# Nanobody design against a CBS-domain signal transduction protein from Thermoprotei

Target sequence: MYVVRKVGELIKREPVTVSPSTSIRDAVKLMNERNVGSVVITDPEGRVLGIFTERDLVRVIAGDISLDSDIGSVMTKNPVVVFEEDPVSKAVTIMAERRIRHLPVVTRRGTLRGVITARDITETFKKYLDELGDVGD

Starting nanobody, numbered sequentially along the chain: QVQLQESGGGLVEAGGSLRLSCLGSGLFDDFYYMGWFRQAPGKEREFVASILWSGDSTNYADSVKGRFTISRDNAKNTVYLQMSSLKPEDTAVYYCAGDDNLGAWVWGQGTQVTVSS

Structure prediction before any mutation:
Amino acid sequence: MYVVRKVGELIKREPVTVSPSTSIRDAVKLMNERNVGSVVITDPEGRVLGIFTERDLVRVIAGDISLDSDIGSVMTKNPVVVFEEDPVSKAVTIMAERRIRHLPVVTRRGTLRGVITARDITETFKKYLDELGDVGD
Amino acid sequence: QVQLQESGGGLVEAGGSLRLSCLGSGLFDDFYYMGWFRQAPGKEREFVASILWSGDSTNYADSVKGRFTISRDNAKNTVYLQMSSLKPEDTAVYYCAGDDNLGAWVWGQGTQVTVSS
Repeated sequence: MYVVRKVGELIKREPVTVSPSTSIRDAVKLMNERNVGSVVITDPEGRVLGIFTERDLVRVIAGDISLDSDIGSVMTKNPVVVFEEDPVSKAVTIMAERRIRHLPVVTRRGTLRGVITARDITETFKKYLDELGDVGD
Repeated sequence: QVQLQESGGGLVEAGGSLRLSCLGSGLFDDFYYMGWFRQAPGKEREFVASILWSGDSTNYADSVKGRFTISRDNAKNTVYLQMSSLKPEDTAVYYCAGDDNLGAWVWGQGTQVTVSS
């Protein structure tokens, strides 16, 4: 059985993106419609400017920030990213050390390819454990 | 319709300076993001610099850090790119881009910068 070696191999869906002037309300509606826990904010050529997650929404609500505000004002700016050719172990290390659950994946030119989540990692690892249990003994 | 118009390009000797301007016009010309991009002949367009509404959040491509400065004057709805220590590899058409308050991207038509050795 092949082991997933590169971060790009974990990407299962097209990334959900918005522009910086998208309202928080519209971004959250899109998150709900697409059933995702984050959106990536990009420039006009798909370079990552920021990320906004469900945890960020908790802070927005707790801080009484208007949902009509631009998402650029509340996004995590210049988030840590990984390259699609990076080993999965690098992504796991970053997520654990930085305590983040959503990690944008980019090309070598910096263009967004997707987002991997802690759940993606966990589900992949669970798969490997199940396969090991099916092998002999 | 919101429009962006670049100006200030031209021919300059290596080591020289130019200041590019990007003027926004239209009813909904409050851009949260404004950025400069450039495209040299036969190459893909590349990011140069960006600035957010507050003016506090700027970003630069590594190739221009320390030589180029982006700024904005919100009262004039204008973004500037001050280019210094210009090199022949800075030769390109320079485009500005912004997102309108509906989340759509707007691009200018571009201005040519040519740096002679």

All structures and outcomes described here came from computed predictions of the interface, and none was measured.

## Step 1: Y33H and N101E

Together, Y33H and N101E greatly reduced predicted binding. In the starting nanobody, Y33 in CDR1 lay against target P20, D43, P44 and L49, while N101 in CDR3 only grazed target S21. The variant could not be docked reliably. Loss of the well-packed tyrosine seemed the likelier cause, although neither mutation was tested alone.

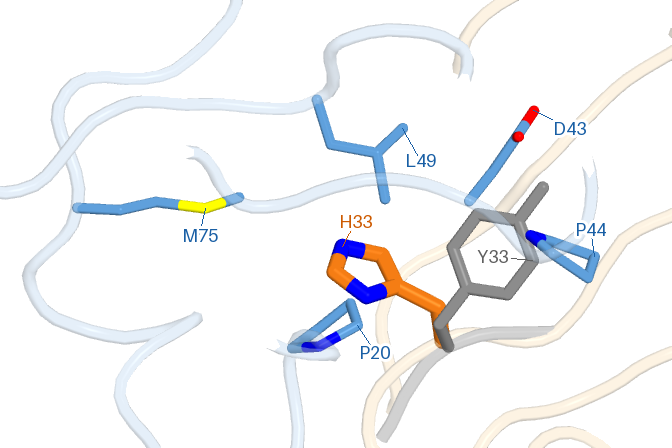
Y33H overlaid on the parent pose, with the old side chain in gray, the new one in orange, and target P20, D43, P44, L49 and M75 in blue. The close-ups each come from a single predicted structure, whose polar contacts are dashed; the text goes by what most predictions agree on, which may be fewer bonds.

## Step 2: Y32F and W105Y

The Y32F and W105Y pair was predicted to improve binding. In CDR1, F32 kept the packing against target P20, S21, G72 and S73 but lost contact with D70 and the tyrosine's hydrogen bonds to the G72 and S73 backbone. In CDR3, Y105 retained target S19, D43 and P44, gave up P20, and hydrogen-bonded to the backbone of T42. That bond may have outweighed the losses, but the separate contributions were unresolved. Both mutations entered the parent sequence, the best design so far.

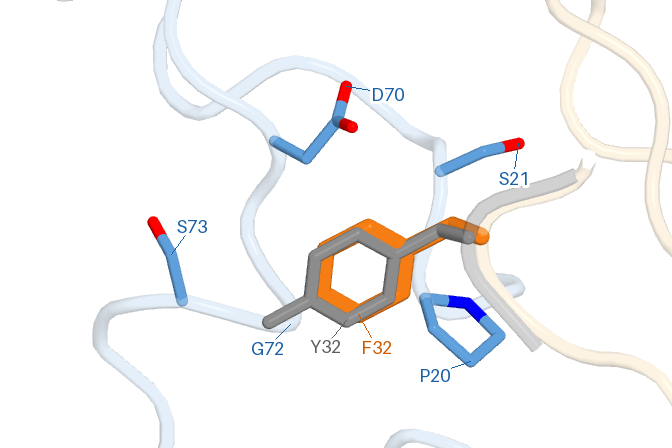
Y32F beside target P20, S21, D70, G72 and S73.

## Step 3: F32K, Y33G and D99E

Combining F32K, Y33G and D99E was predicted to be strongly deleterious. The mutations removed both CDR1 rings from around target P20 and lengthened the CDR3 aspartate that hydrogen-bonded to target S21. No dependable complex emerged, plausibly because packing and polar geometry were disturbed at once.

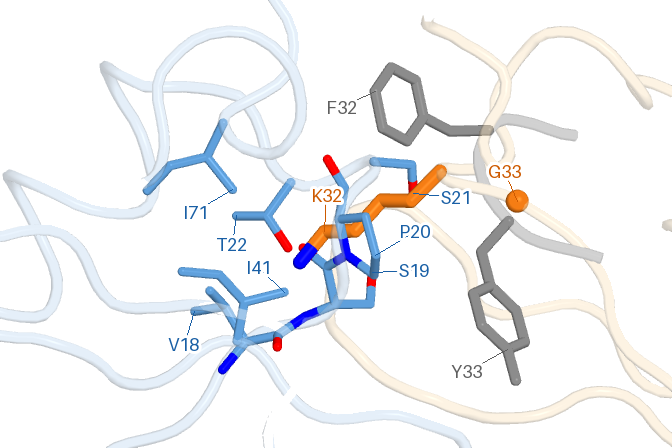
F32K and Y33G overlaid on the parent pose near target S19, P20, S21 and T22.

## Step 4: D99Q, N101D and Y105S

With D99Q, N101D and Y105S, the nanobody was predicted to bind far worse. Its placement became uncertain, leaving only the old contacts as a guide. Serine was probably too small to replace Y105 against target T42, D43 and P44, and glutamine may not have reproduced the bonds from D99 to target S21. Binder N101 had little contact to lose.

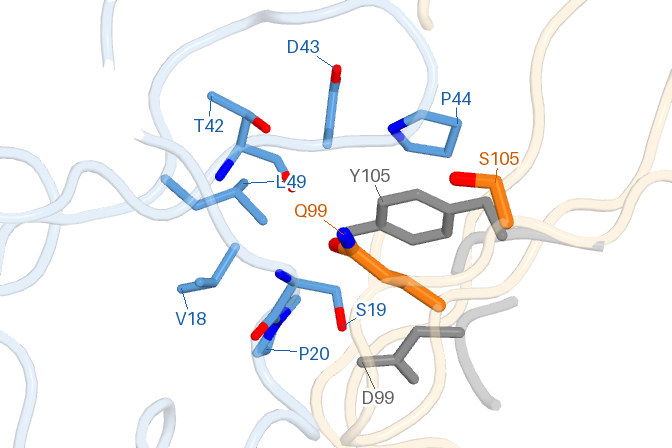
Y105S and D99Q overlaid on the parent pose near target S19, P20, T42, D43 and P44.

## Step 5: Y105V

Y105V alone sharply reduced predicted binding. The tyrosine had covered target S19, T42, D43 and P44, and no convincing binding mode was found with valine. Short, branched and lacking a hydroxyl, valine could presumably neither span this surface nor bond to the target backbone at T42. Hydrophobicity alone appeared insufficient here.

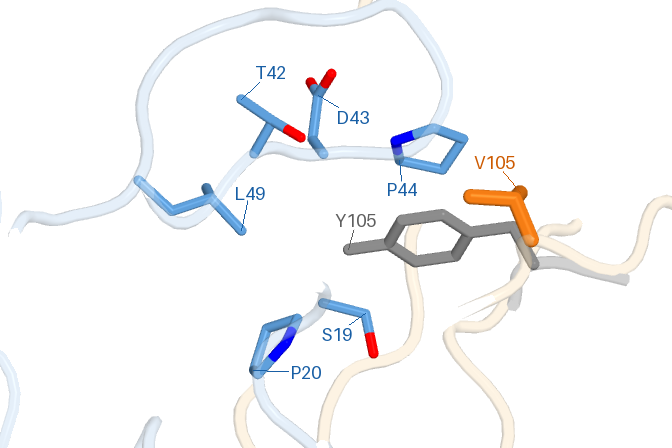
Y105V overlaid on the parent pose near target S19, T42, D43 and P44.

## Step 6: Y33D and L52D

Y33D with L52D was predicted to impair binding severely. Binder Y33 had occupied the patch around target P20, D43, P44 and L49, and L52 in CDR2 had rested on target K77. Although an aspartate could in principle pair with that lysine, the variant had no well-defined pose. Lost nonpolar packing and a new negative charge near target D43 were both possible causes.

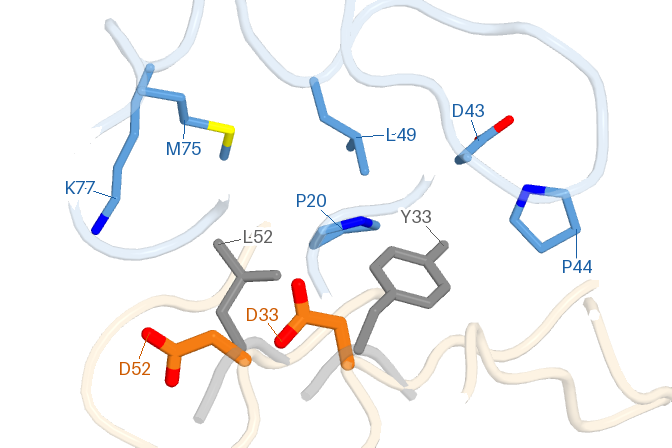
Y33D and L52D overlaid on the parent pose near target P20, D43, P44, L49 and K77.

## Step 7: N101K

N101K was predicted to be beneficial. Where the asparagine had merely brushed target S21, the longer, positively charged lysine formed a salt bridge with target D70, the likely source of the gain. Nearby, the backbone of binder F32 gained a hydrogen bond to target S21 as that of binder D100 lost one, and binder D99 gained a bond to target S19. K101 joined the parent sequence.

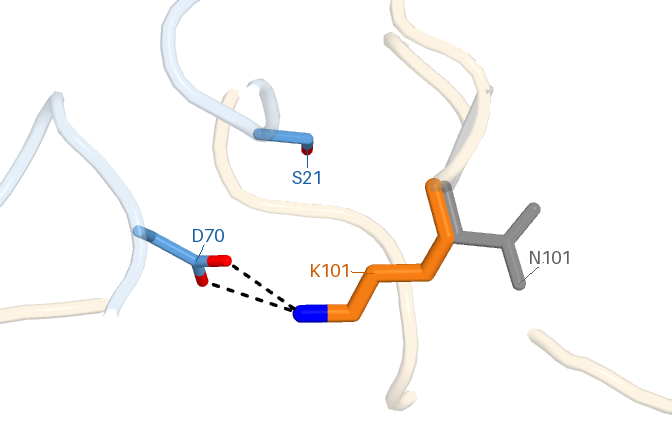
N101K with target S21 and D70.

## Step 8: F32L and Y105W

Predicted binding was reduced by F32L and Y105W. Binder L32 kept its backbone bond to target S21 but no longer packed against S21 or S73. Binder W105 recovered target P20 at the expense of the T42 contact and hydrogen bond. Packing also disappeared between binder A97 and target P44, and between binder W107 and target E45. Either mutation could have loosened the fit.

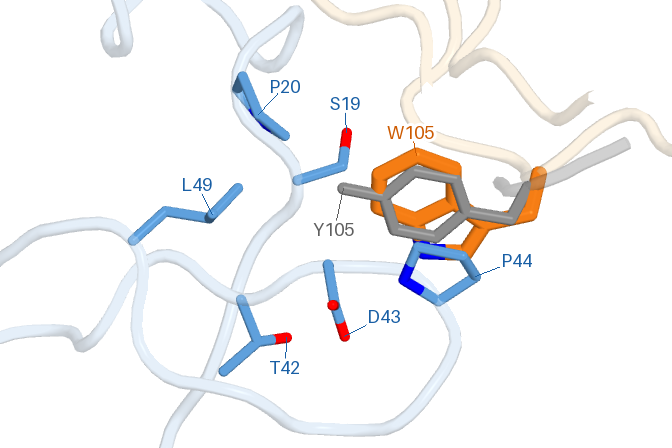
Y105W among target S19, P20, T42, D43, P44 and L49.

## Step 9: L102N

L102N left predicted binding essentially unchanged. Neither leucine nor asparagine at this CDR3 position touched the target consistently, which probably explained why the change in polarity mattered so little. The parent sequence kept L102.

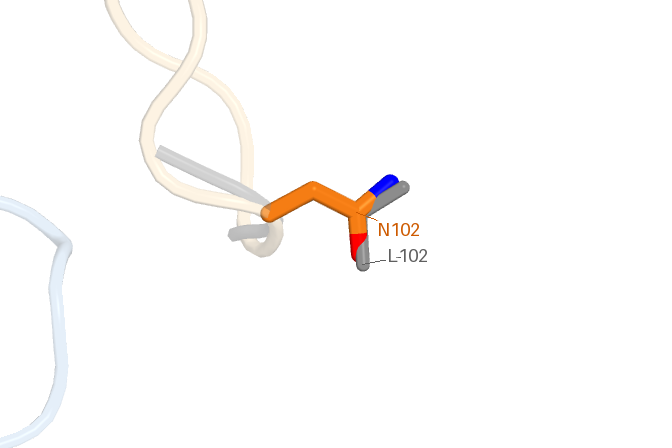
L102N, with no target residue close enough to be drawn.

## Step 10: Y33M and S54V

The variant carrying Y33M and S54V was predicted to bind much worse. Binder S54 in CDR2 had made only glancing contact with target K77, whereas Y33 had packed broadly. No trustworthy pose was obtained. Flexible methionine may have been a poor substitute for a flat ring against target P20 and P44, though a penalty from the valine could not be excluded.

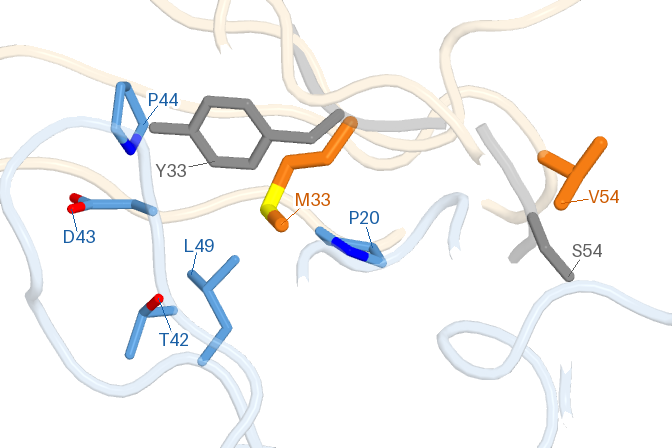
Y33M and S54V overlaid on the parent pose near target P20, T42, D43, P44 and L49.

## Step 11: S57T and G103L

S57T and G103L were jointly predicted to impair binding. In CDR2, T57 turned a marginal contact with target K77 into a hydrogen bond. In CDR3, however, L103 lost the glycine's light contact with target S19 and T22. The backbone bond from binder F32 to target S21 also went, as did packing of binder Y105 on target T42. Replacing glycine may have shifted CDR3 enough to outweigh the new bond.

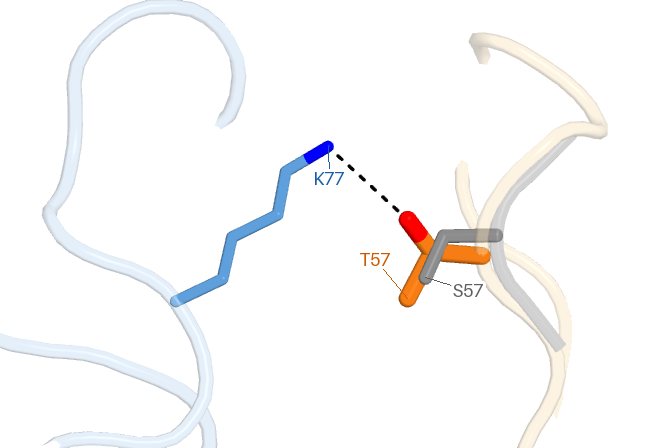
S57T next to target K77.

## Step 12: F32S, G55D and S57F

Introducing F32S, G55D and S57F improved predicted binding. The small S32 gave up target G72 and S73 but stayed against P20 and S21 and hydrogen-bonded to D70. In CDR2, D55 formed a salt bridge with target K77, where glycine had made no lasting contact, and F57 packed against target K77 and N78. Binder L52 also picked up target P20 and M75, and binder S54 reached target S73.

A lysine offers both a charged tip and a nonpolar stem, so an acid and a ring plausibly suited target K77 together. The gain could not be assigned to any one mutation, and all three passed into the parent sequence.

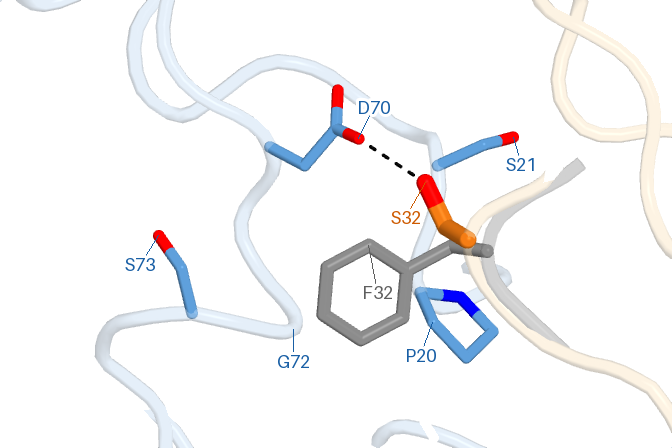
F32S beside target P20, S21, D70, G72 and S73.

## Step 13: D99F and Y105Q

D99F plus Y105Q caused a large reduction in predicted binding. Phenylalanine could not supply the side-chain hydrogen bonds that D99 had made around target S19 and S21, and glutamine lacked the ring that Y105 had laid against target T42, D43 and P44. Either loss might have explained why the nanobody could no longer be placed with confidence.

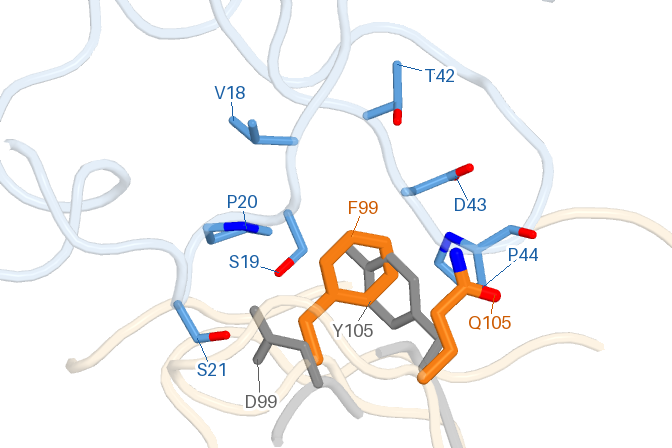
D99F and Y105Q overlaid on the parent pose near target S19, S21, T42, D43 and P44.

## Step 14: L102N

Repeated in the updated parent sequence, L102N was again predicted to be neutral. Neither residue engaged the target in a sustained way, and leucine was retained.

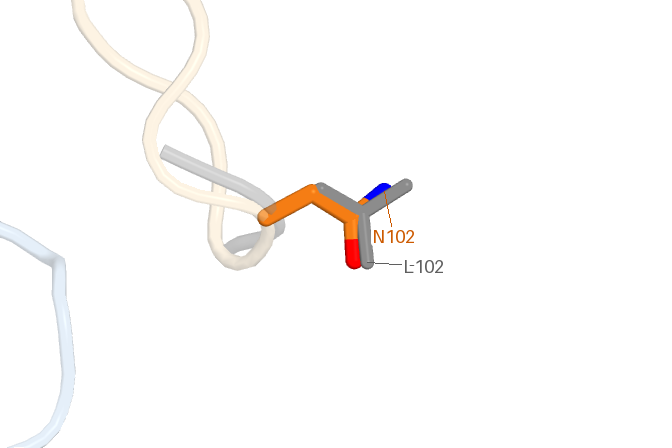
L102N, with no target residue within drawing range.

## Step 15: S32G and F57I

S32G with F57I was predicted to be highly deleterious. Binder G32 lost the serine's hydrogen bond to target D70 and only skimmed P20 and S21. Binder I57 still met target K77 but not N78, and the hydrogen bond from binder N59 to target N78 vanished. Weakening CDR1 and CDR2 simultaneously may have accounted for the size of the drop.

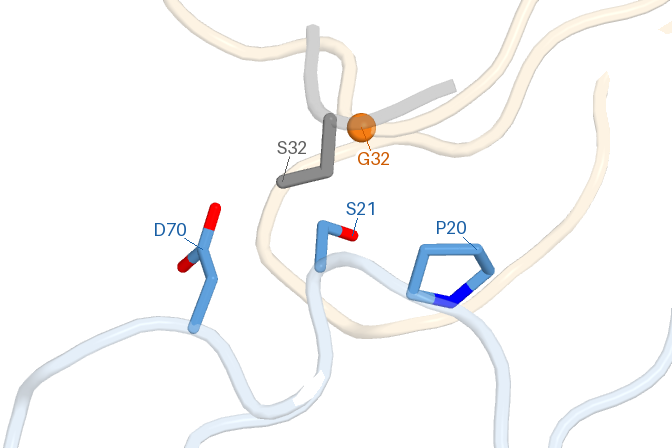
S32G with target P20, S21 and D70.

## Step 16: D55G and A97I

After D55G and A97I, the nanobody was predicted to bind worse. Reverting to G55 removed the salt bridge with target K77, and I97 in CDR3, despite its bulk, made less contact with target P44 than alanine had. Binder R45 lost its salt bridge with target E45, and binder L52 and S54 lost target M75 and S73, respectively. New backbone bonds from binder S32 and D99 to target S21 apparently did not compensate.

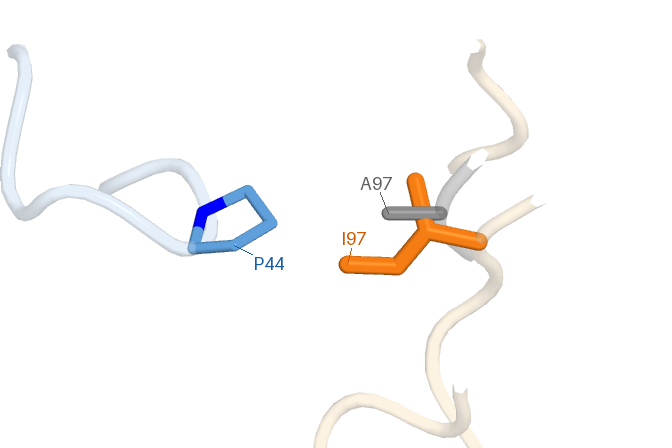
A97I next to target P44.

## Step 17: D55T and F57L

The D55T and F57L combination reduced predicted binding. Uncharged T55 touched target K77 without a salt bridge, and L57 kept target K77 but lost N78. As in the isoleucine variant, the bond from binder N59 to target N78 disappeared, suggesting that these aliphatic side chains suited that corner less well than phenylalanine. The lost charge may also have contributed.

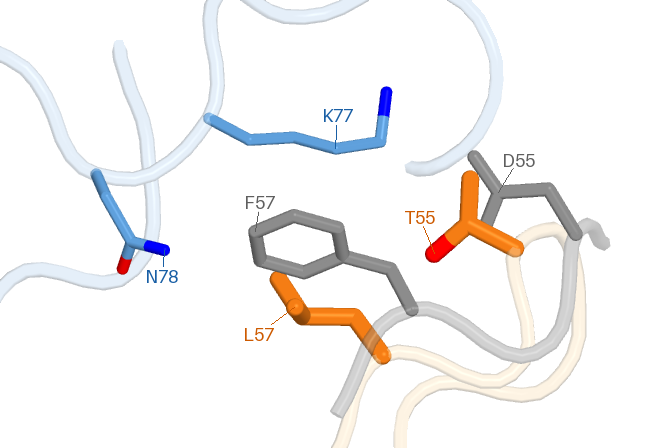
F57L and D55T with target K77 and N78.

## Step 18: F57L and Y105G

F57L and Y105G together were predicted to impair binding greatly. They removed the rings that had covered target K77 and N78 and target S19, T42, D43 and P44, and no credible complex remained. Because L57 had still allowed a pose in step 17, while Y105V alone had not, the glycine was probably the larger problem.

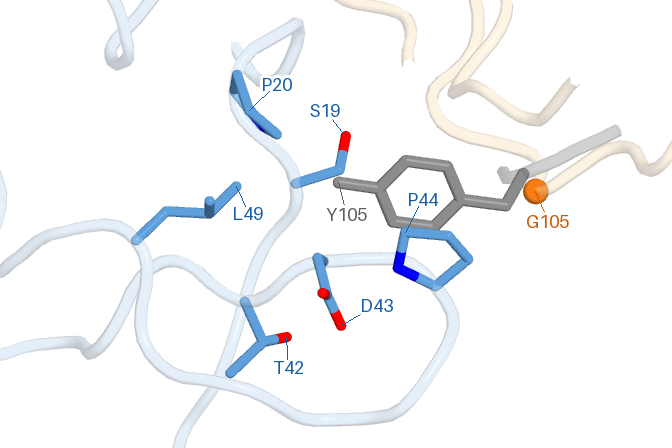
Y105G overlaid on the parent pose near target S19, T42, D43 and P44.

## The final design: Y32S, G55D, S57F, N101K and W105Y

The best design was the parent sequence established in step 12. It had a confidently modelled interface and was predicted to bind far better than the starting nanobody.

Final sequence: QVQLQESGGGLVEAGGSLRLSCLGSGLFDDFSYMGWFRQAPGKEREFVASILWSDDFTNYADSVKGRFTISRDNAKNTVYLQMSSLKPEDTAVYYCAGDDKLGAYVWGQGTQVTVSS

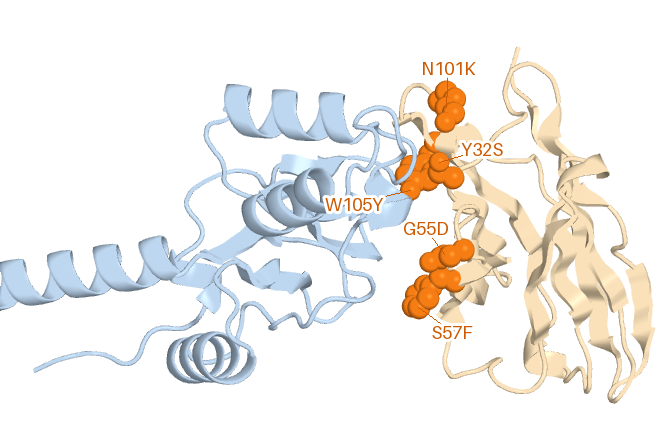
The final complex, with the target in pale blue, the binder in pale orange and side chains that differ from the start as orange spheres.

## What the predictions favored

The predictions favored aromatic side chains at binder positions 33 and 105, against the target loops carrying P20 and P44. The evidence was clearest at 105, where tyrosine added a bond to the target T42 backbone, tryptophan preserved a pose, and every variant with a smaller residue lost it. Every replacement of Y33 also lost the pose, though always alongside other mutations. Binder F37, A97 and W107 added packing on target P44, and binder E44 and R45 paired with target R109 and E45, respectively.

Around target S19, S21 and D70, the preferred binder residues were a hydrogen-bonding aspartate at 99, glycine at 103 and lysine at 101. N101K was the only mutation to improve predicted binding on its own, although its salt bridge was not among the final model's contacts. Binder position 32 accommodated either an aromatic ring or a serine bonded to target D70. At target K77 and N78, the favored arrangement combined a nonpolar L52, an acidic D55, an aromatic F57 and a hydrogen-bonding N59 on the binder.

The predictions argued most strongly against removing the rings at binder positions 33 and 105, and against combinations that replaced D99. Glycine, leucine or lysine at 32, leucine or isoleucine at 57, loss of the charge at 55, and added bulk at 97 or 103 also accompanied reduced predicted binding, though none was tested alone. At position 102, leucine and asparagine were predicted to serve about equally well.